Target, an ArnR1-like winged helix-turn-helix domain-containing protein from Archaeoglobales: MPRKKEGLFDYLDEANVWILKNLKNKKLIYTELMKNSLVSSGAFSTRINQLINLRLVKVEYDQEKRRPFYSLTDTGKRILELLEEIERVHRKVGLGEYRELKEMEKDLKDIM

Starting binder, a nanobody: EVQLVESGGGLVQAGGSLRLSCVASGINISDHPMAWYRQPPGNERDWVATIIGTYPLYADSVKGRFTVSRDNAKNTLYLQMNSLEPEDTATYYCWDENSEIWGQGTLVTVSS

Here is the predicted structure of the unmutated complex.
């Protein structure tokens, strides 16, 4: 049986991280953020609520534009930075191992 | 075609309560942020509240007195207004952020 979702990592899937990435260093209205998402409009609504409840995304009313805007909280900015570092570390290990295996495979094909 | 029809306005004494309804057609209100705005007599339309999924946002002037909610089965947005003040006198409008459509409004008059 699936366990109850209780922690941050239950909500940091590819689609939610993509939403955070789209808000890096900017603020967007709902429709702009939704159109850039990886999911349907109904799924996007659920996901943005998850990120707001986790305090990673905030919504503020812009008096000049007369509409709500979405942006990262300070916590959201920091978490996105850490997630990008995790990805960077993993790319270095994966790329090294993958290149090494490809070179070994190429060498074997050349002998045979 | 998107249509929003507000109702529930009327005359109420200060300190009283009133619940506004906004019945939507042509959209599913659960998929997008929905908002209430108000236009006091002789003034510009001001933001009151927004609901994003289940997450509400309020203007400072109504925080703690007004509650925005929705009933997805009825495709209806609500604004519960408590502890009403004469300054709350306005025409109240429903707004769908995705379609950018306004309702026709419902008048609320708060007498002292």
């Amino acid at each position: 049986m699936p366990r109850k979702k209780e922690g941050l990592f239950d909500y940091l899937d590819e689609a939610n991280v993509w939403i955070l990435k789209n808000l890096k260093n900017k603020k967007l209205i709902y429709t702009e953020l939704m159109k850039n998402s990886l999911v349907s409009s109904g799924a996007f609504s659920t996901r943005i609520n998850q990120l707001i409840n986790l305090r990673l995304v905030k919504v503020e009313y812009d008096q000049e534009k007369r509409r709500p805007f979405y942006s990262l909280t300070d916590t959201g900015k920091r978490i996105l930075e850490l997630l990008e570092e995790i990805e960077r570390v993993h790319r270095k290990v994966g790329l090294g191992e993958y290149r090494e295996l490809k070179e070994m495979e190429k060498d074997l094909k050349d002998i045979m | 075609e998107v249509q929003l029809v507000e109702s529930g306005g009327g005359l109420v004494q200060a300190g009283g309560s009133l619940r506004l309804s906004c019945v939507a057609s042509g959209i599913n209100i659960s998929d997008h942020p929905m908002a209430w705005y108000r236009q006091p007599p002789g003034n510009e339309r001001d933001w009151v509240a927004t609901i994003i999924g289940t997450y509400p946002l309020y203007a400072d002037s109504v925080k703690g007195r007004f509650t925005v909610s929705r009933d997805n089965a009825k495709n209806t947005l609500y604004l519960q207004m408590n502890s009403l003040e004469p300054e709350d006198t306005a025409t109240y409008y429903c707004w769908d952020e995705n379609s950018e459509i306004w309702g026709q409004g419902t008048l609320v008059t708060v007498s002292s």

The target site spans helices, carrying Y30, T31, M34, K35 and residues from S41 to N53, and strands, carrying V59, Y61, R66, R67, P68 and Y70. Numbering is sequential along each chain, without an antibody scheme. None of these binders has been made or tested; all structures and binding effects are predictions. Each round modifies the parent sequence, the best design so far.

## Round 1: D31H+G53Q+Y55W+E97F

Binder D31 grazes target Y30, S41 and S45, and G53 grazes target N49. Y55 rests on target I52, and E97 on target Y30. Would these substitutions hurt the binder's grip?

Prediction: Yes, severely. No reliable pose emerges, so contacts cannot show which substitution is responsible. The parent sequence stays.

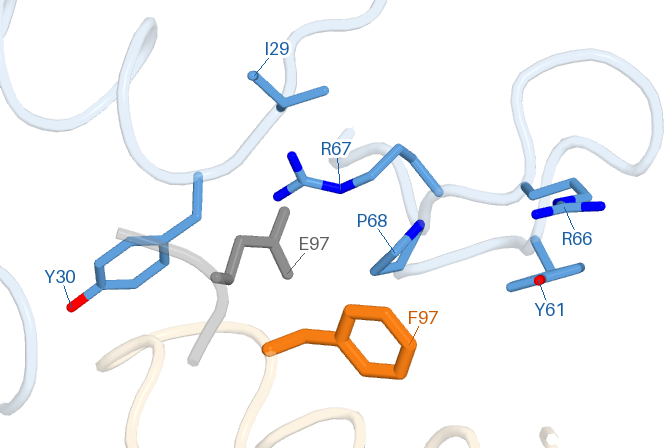
E97F near target Y30, R67 and P68, with the old side chain gray, the new one orange and target residues blue. Dashes in these pictures mark polar contacts in a single prediction; only those that persist from model to model count as bonds in the text.

## Round 2: E97I

Binder E97, in CDR3, lies against target Y30. Should E97I be considered a gain-of-binding variant?

Prediction: No, it loses much of its binding and is dropped. Its placement becomes uncertain, suggesting that a branched hydrocarbon cannot replace glutamate here, even beside an aromatic ring.

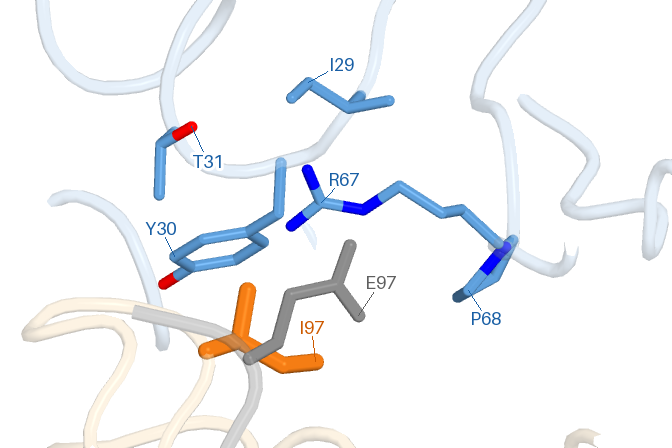
E97I beside target Y30, T31 and R67.

## Round 3: L57M

Binder L57, in CDR2, touches target V59. Where does L57M belong: stronger binder, weaker binder or no change?

Prediction: No change, so leucine stays. Methionine also reaches target V59, and either hydrophobic side chain seems adequate.

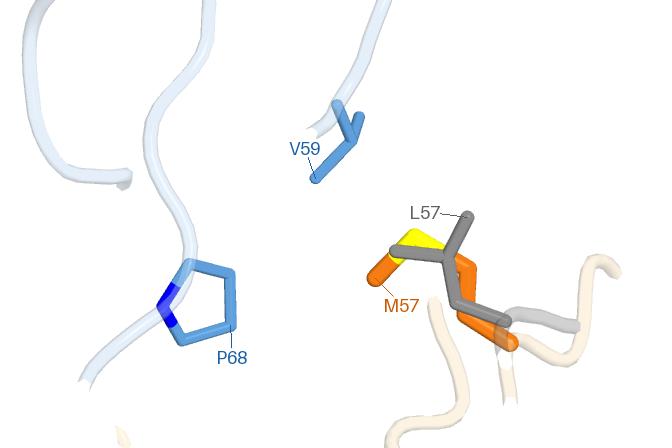
L57M with target V59 and P68.

## Round 4: Y55Q

Binder Y55, in CDR2, leans on target I52. Would Y55Q bind more weakly than the parent sequence, or more strongly?

Prediction: Probably neither, and it is not kept. Glutamine only brushes target I52 and N53, while binder D46 gains a hydrogen bond to target Y61. The ring appears dispensable.

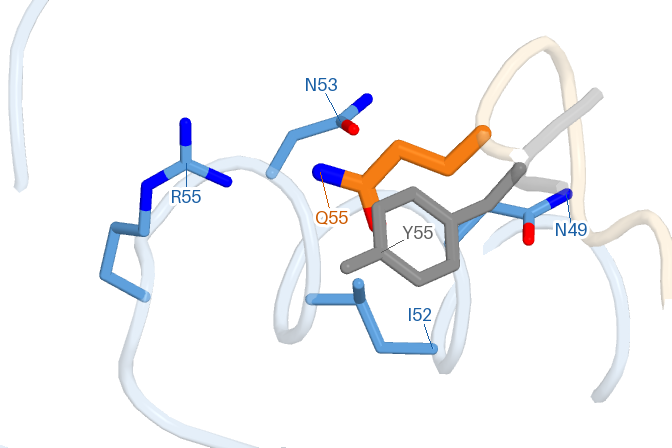
Y55Q near target N49, I52 and N53.

## Round 5: E97H

Histidine replaces the binder glutamate lying against target Y30. How does E97H compare with the parent sequence?

Prediction: It probably underperforms by a wide margin and is discarded. No dependable pose is found. Since both isoleucine and histidine fail, glutamate's charge or shape may matter, though its contacts do not reveal why.

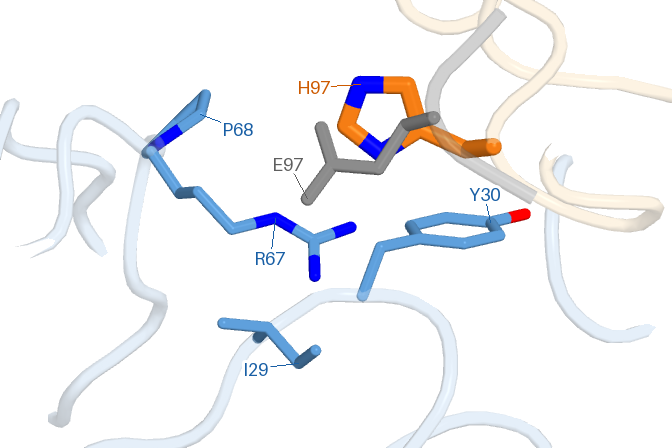
E97H beside target Y30, R67 and P68.

## Round 6: N98L

Binder N98, in CDR3, makes only glancing contact with target T31 and M34. Would N98L loosen the binder's hold?

Prediction: No, it should tighten it greatly, and this becomes the parent sequence. Leucine nestles against target Y30 and M34, plausibly burying their nonpolar surfaces. Binder D31 gains contact with target G42, binder I52 trades target I52 for Y30, and binder E44 loses its salt bridge to target R66.

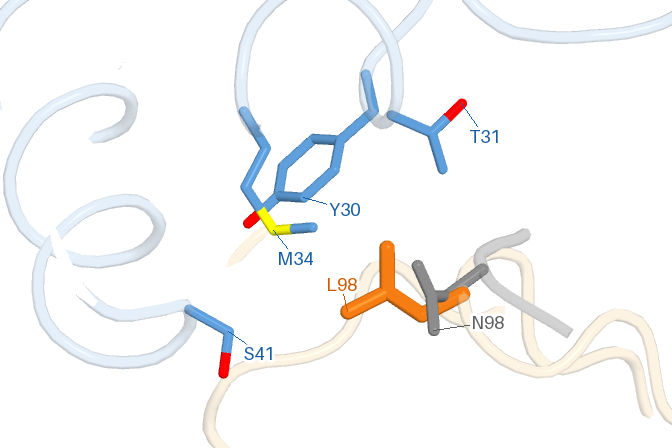
N98L among target Y30, T31, M34 and S41.

## Round 7: I52L

Binder I52, in CDR2, contacts target Y30, V59 and Y70, with a backbone hydrogen bond to target N49. Does I52L count as a gain of binding?

Prediction: No, it loses binding and is set aside. Leucine touches target Y30, I52 and Y70 but gives up V59 and the hydrogen bond, and binder D31 leaves target G42. The altered branching may fit this pose less well.

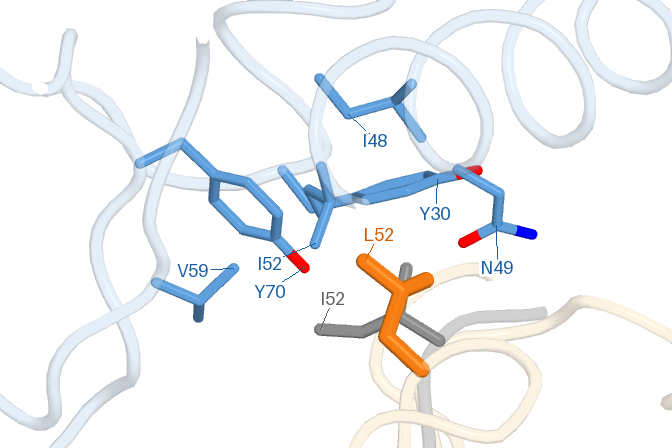
Binder I52L among target Y30, N49, V59 and Y70.

## Round 8: P33N+I52L+T54N+L98N

Binder P33, in CDR1, shares target Y30 with binder I52 and L98. L98 also meets target M34, and T54 skims target N49. Is this variant stronger, weaker or unchanged?

Prediction: Much weaker, so the parent sequence stands. The pose shifts: N33 and L52 touch target Y30, N54 and N98 find no steady partner, and binder W47 loses target Y61. Lost packing probably contributes, but no single substitution can be blamed.

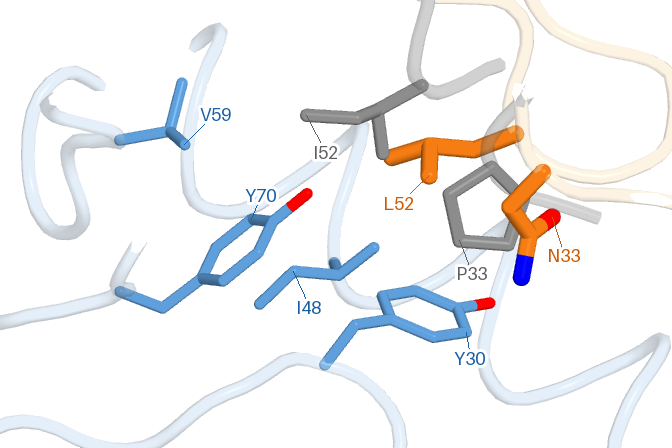
I52L and P33N near target Y30, I48 and Y70.

## Round 9: S30Q+D31L+I52W+G53Y

Binder S30 and G53 lightly touch target S45, with G53 also near N49. D31 sits against target S41 and G42, and binder I52 against target Y30, V59 and Y70. Would this variant bind more weakly or more strongly?

Prediction: Far more weakly, most likely, and it is dropped. It cannot be placed with confidence; the added bulk may crowd the target helix.

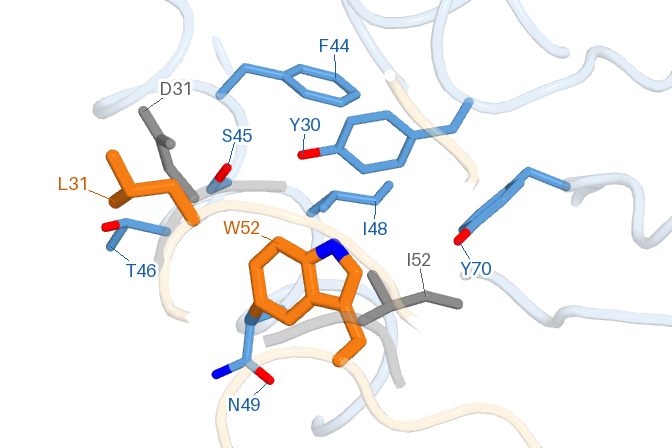
I52W and D31L near target Y30, S45 and N49.

## Round 10: T50W+I52W

In CDR2, binder T50 touches target P68, and binder I52 meets target Y30, V59 and Y70. How does the double tryptophan variant fare?

Prediction: It probably underperforms the parent sequence, which stays. In a shifted pose, W50 covers target V59 and P68, and W52 spreads over target Y30, S45, I48, N49 and I52. Broader contact may not repay the displacement and the lost backbone hydrogen bond to target N49.

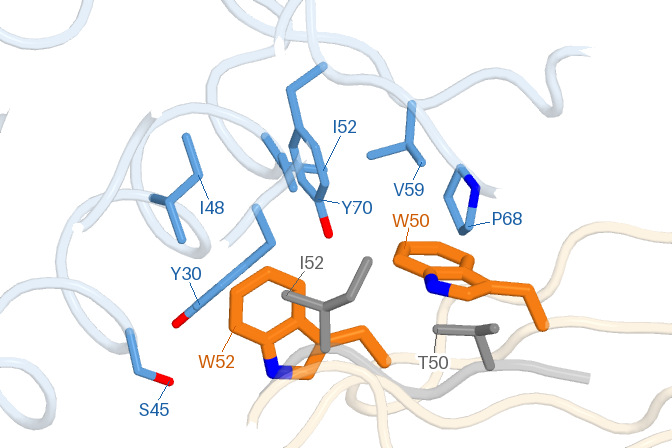
I52W and T50W with target Y30, I48, V59 and P68.

## Round 11: I52T+Y55R

Binder I52 lies against target Y30, V59 and Y70, and Y55 against target I52 and V59. Would these polar replacements hurt the grip?

Prediction: Yes, badly, and neither is kept. T52 scarcely reaches target V59 and Y70, and the new arginine sits near the target's own R55. Lost packing and charge repulsion are both plausible causes, despite binder E44 regaining its salt bridge to target R66.

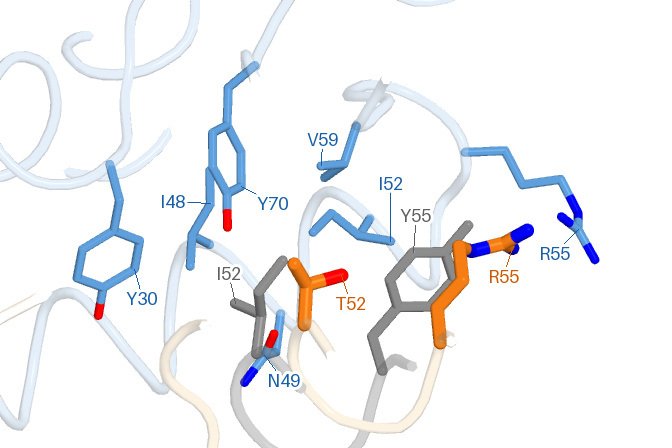
I52T and Y55R near target R55, V59 and Y70.

## Round 12: P33S+I52L+G53T+L98N

Binder P33, I52 and L98 all contact target Y30, while G53 grazes target S45 and N49. Should this be considered a gain-of-binding variant?

Prediction: Yes, it gains binding and becomes the parent sequence. The pose shifts, putting S33 on target Y30, L52 on target Y30 and I48, and T53 on target S45. N98 packs against target Y30 and M34 and hydrogen bonds to Y30 and to the side chain and backbone of S41.

Round 8 also contains I52L+L98N, so the difference lies at binder positions 33, 53 and 54. These residues probably permit a pose that satisfies asparagine's polar groups.

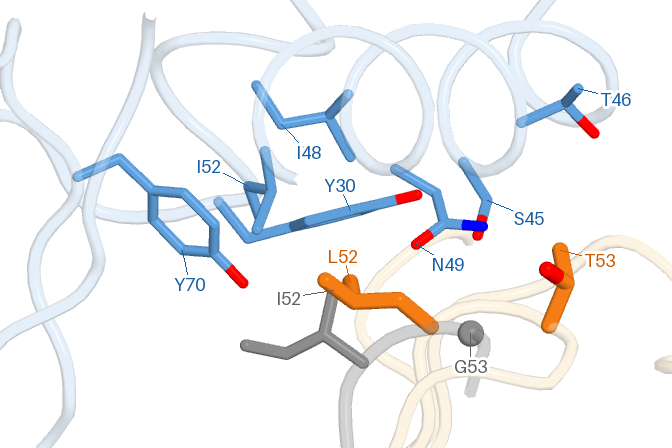
I52L and G53T with target Y30, S45 and I48.

## Round 13: T54V+N98F

Binder T54 brushes target N49, and N98 hydrogen bonds to target Y30 and S41. Which bin fits this pair: stronger, weaker or no change?

Prediction: Much weaker, so it is discarded. V54 has no stable contact, and binder T53 leaves target S45. F98 rests on target M34 and S41 but cannot supply asparagine's hydrogen bonds, a likely cost, though the pair does not isolate it.

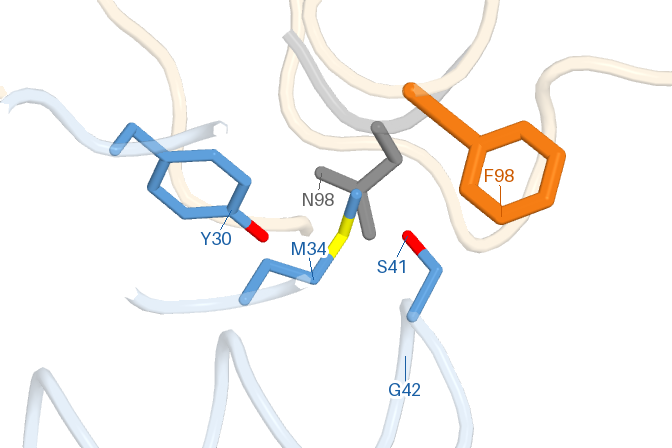
N98F among target Y30, M34 and S41.

## Round 14: S33A+L57I

Binder S33 touches target Y30, and L57 touches target V59. Would this variant bind more weakly or more strongly?

Prediction: Probably neither, and the parent sequence stays. Both replacements keep those partners, consistent with their similar sizes. Binder T54 and Y55 gain hydrogen bonds to target N49, while T53 loses target S45.

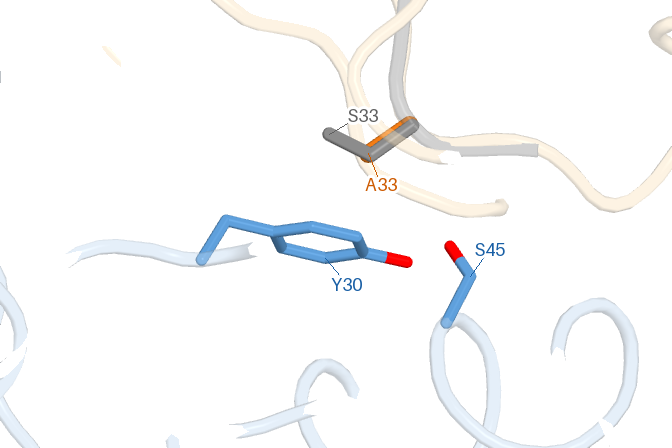
S33A beside target Y30 and S45.

## Round 15: Y55V+E97M+N98H+E100T

Binder Y55 contacts target N49 and I52, E97 meets target Y30, and N98 bonds to target Y30 and S41. E100 touches target T31 and forms a salt bridge with K35. How does replacing all four compare with the parent sequence?

Prediction: It probably falls far short and is dropped. No trustworthy pose emerges. Losing E97 is a reasonable suspect, given rounds 2 and 5, but other polar contacts are at stake too.

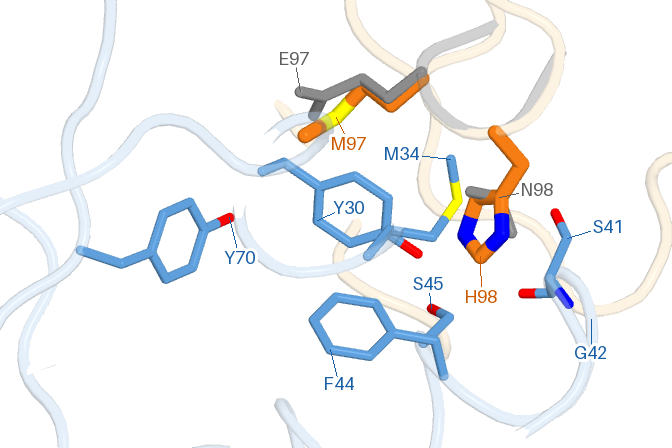
N98H and E97M, overlaid on the parent sequence's pose, near target Y30, M34 and S41.

## Round 16: L52T

Binder L52 fits against target Y30 and I48. Would L52T weaken the binder's hold?

Prediction: Yes, greatly, so leucine stays. Threonine keeps target Y30 and hydrogen bonds to N49 but loses I48, while binder D46 lets go of target Y61 and R66. A new polar bond apparently cannot make up for the lost contacts.

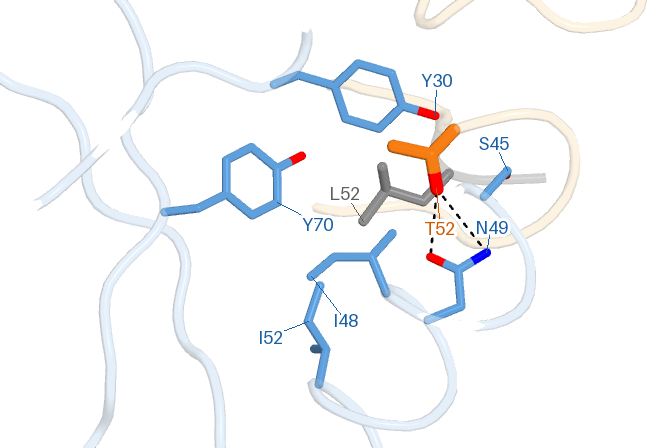
L52T among target Y30, I48 and N49.

## Round 17: D31N+T53V+Y55V+E97G

Binder D31 rests on target G42, T53 on target S45, Y55 on target N49 and I52, and E97 on target Y30. Is this a gain-of-binding variant?

Prediction: No, it loses heavily and is not kept. The pose is too uncertain to interpret, as with every earlier replacement of E97.

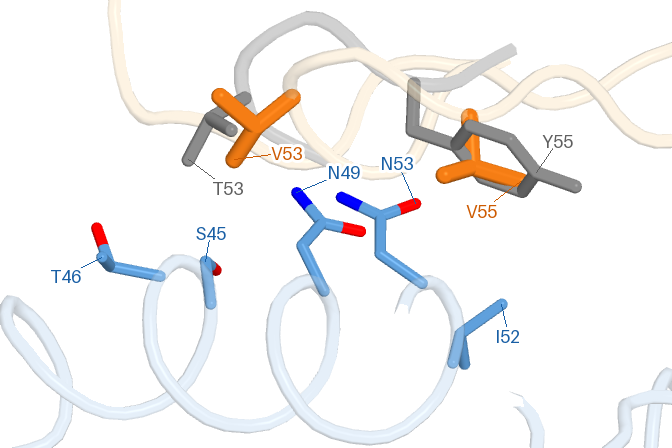
T53V and Y55V near target S45, N49 and I52.

## Round 18: Y55V+P56L

Binder Y55 lies on target N49 and I52, while its neighbor P56 has no lasting target contact. Does this pair give a stronger binder, a weaker one or no change?

Prediction: A stronger binder, which becomes the parent sequence. V55 keeps both partners and adds a backbone hydrogen bond to target N49, to which binder T54 also bonds. N98 loses its bond to the target S41 side chain but packs there. L56 makes no steady contact. The smaller side chain, the removal of proline or both may let CDR2 settle around target N49.

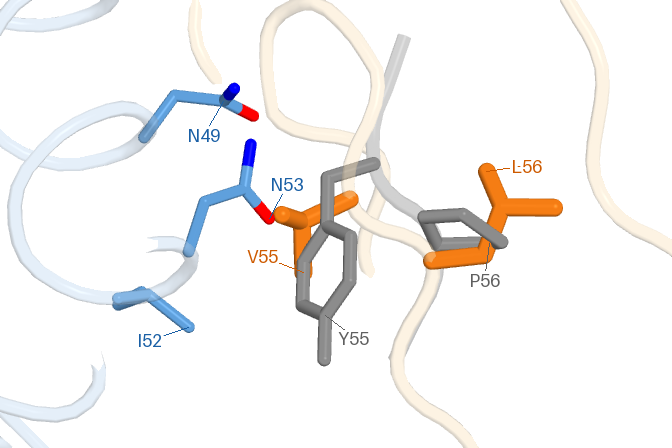
Y55V and P56L with target N49, I52 and N53.

## Round 19: D31V+H32D+S33G+V55T

Binder D31 touches target G42 and has a backbone hydrogen bond to target S45, which binder H32 grazes. S33 meets target Y30, and V55 meets target N49 and I52. How does this variant compare?

Prediction: It probably matches the parent sequence, which is retained. V31 keeps target G42, D32 skims target Y30 and S45, and G33 makes a backbone hydrogen bond to target Y30. T55 bonds to target N49 through backbone and side chain. New polar contacts may balance lost packing.

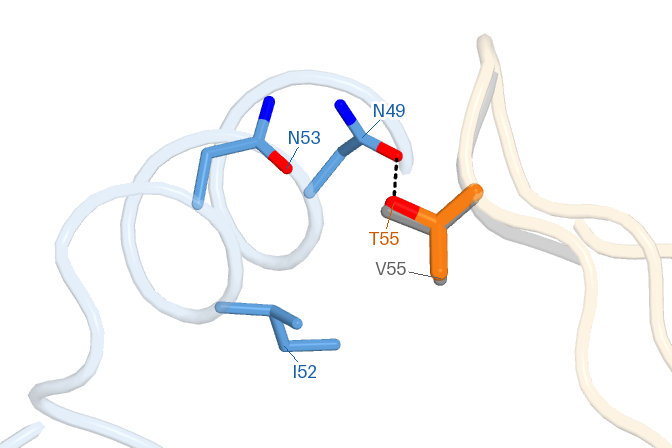
V55T beside target N49, I52 and N53.

## What this target wants

The best design comes from round 18, carries P33S+I52L+G53T+Y55V+P56L and is predicted to bind far better than the start: EVQLVESGGGLVQAGGSLRLSCVASGINISDHSMAWYRQPPGNERDWVATILTTVLLYADSVKGRFTVSRDNAKNTLYLQMNSLEPEDTATYYCWDENSEIWGQGTLVTVSS

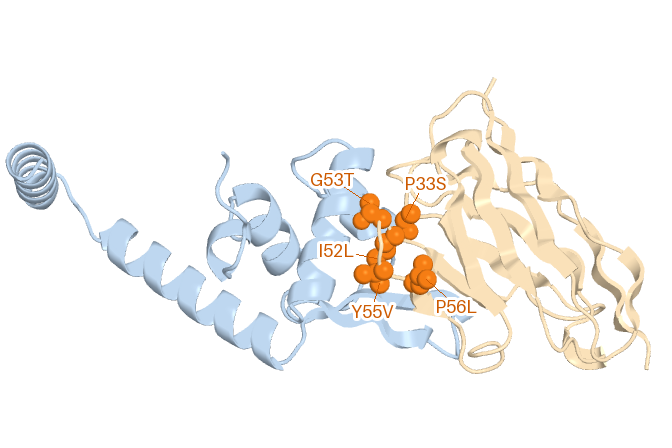
The final complex, with the target pale blue, the binder pale orange and side chains that differ from the start as orange spheres.

The predictions favor surrounding target Y30 with binder positions 33, 52, 97 and 98. Keep glutamate at 97, since every variant lacking it loses a reliable pose. Small residues suit 33. Position 52 prefers a medium hydrophobic side chain, isoleucine or leucine depending on its neighbors. At 98, leucine serves in the earlier pose, and asparagine serves where it can hydrogen bond to target Y30 and S41.

They also favor a CDR2 whose residues 53 to 55 hydrogen bond to target N49, with a hydrophobic residue at 57 against target V59. In the final model, framework Y37, E44, D46 and W47 hold the target strands, with both acids pairing with target R66, while binder E100 pairs with target K35. None of these five is varied alone, so their importance is inferred from contacts.

The predictions argue against threonine at 52 and, less conclusively because the substitutions come in groups, against tryptophan at 50 or 52, arginine at 55 and aromatic rings at 98.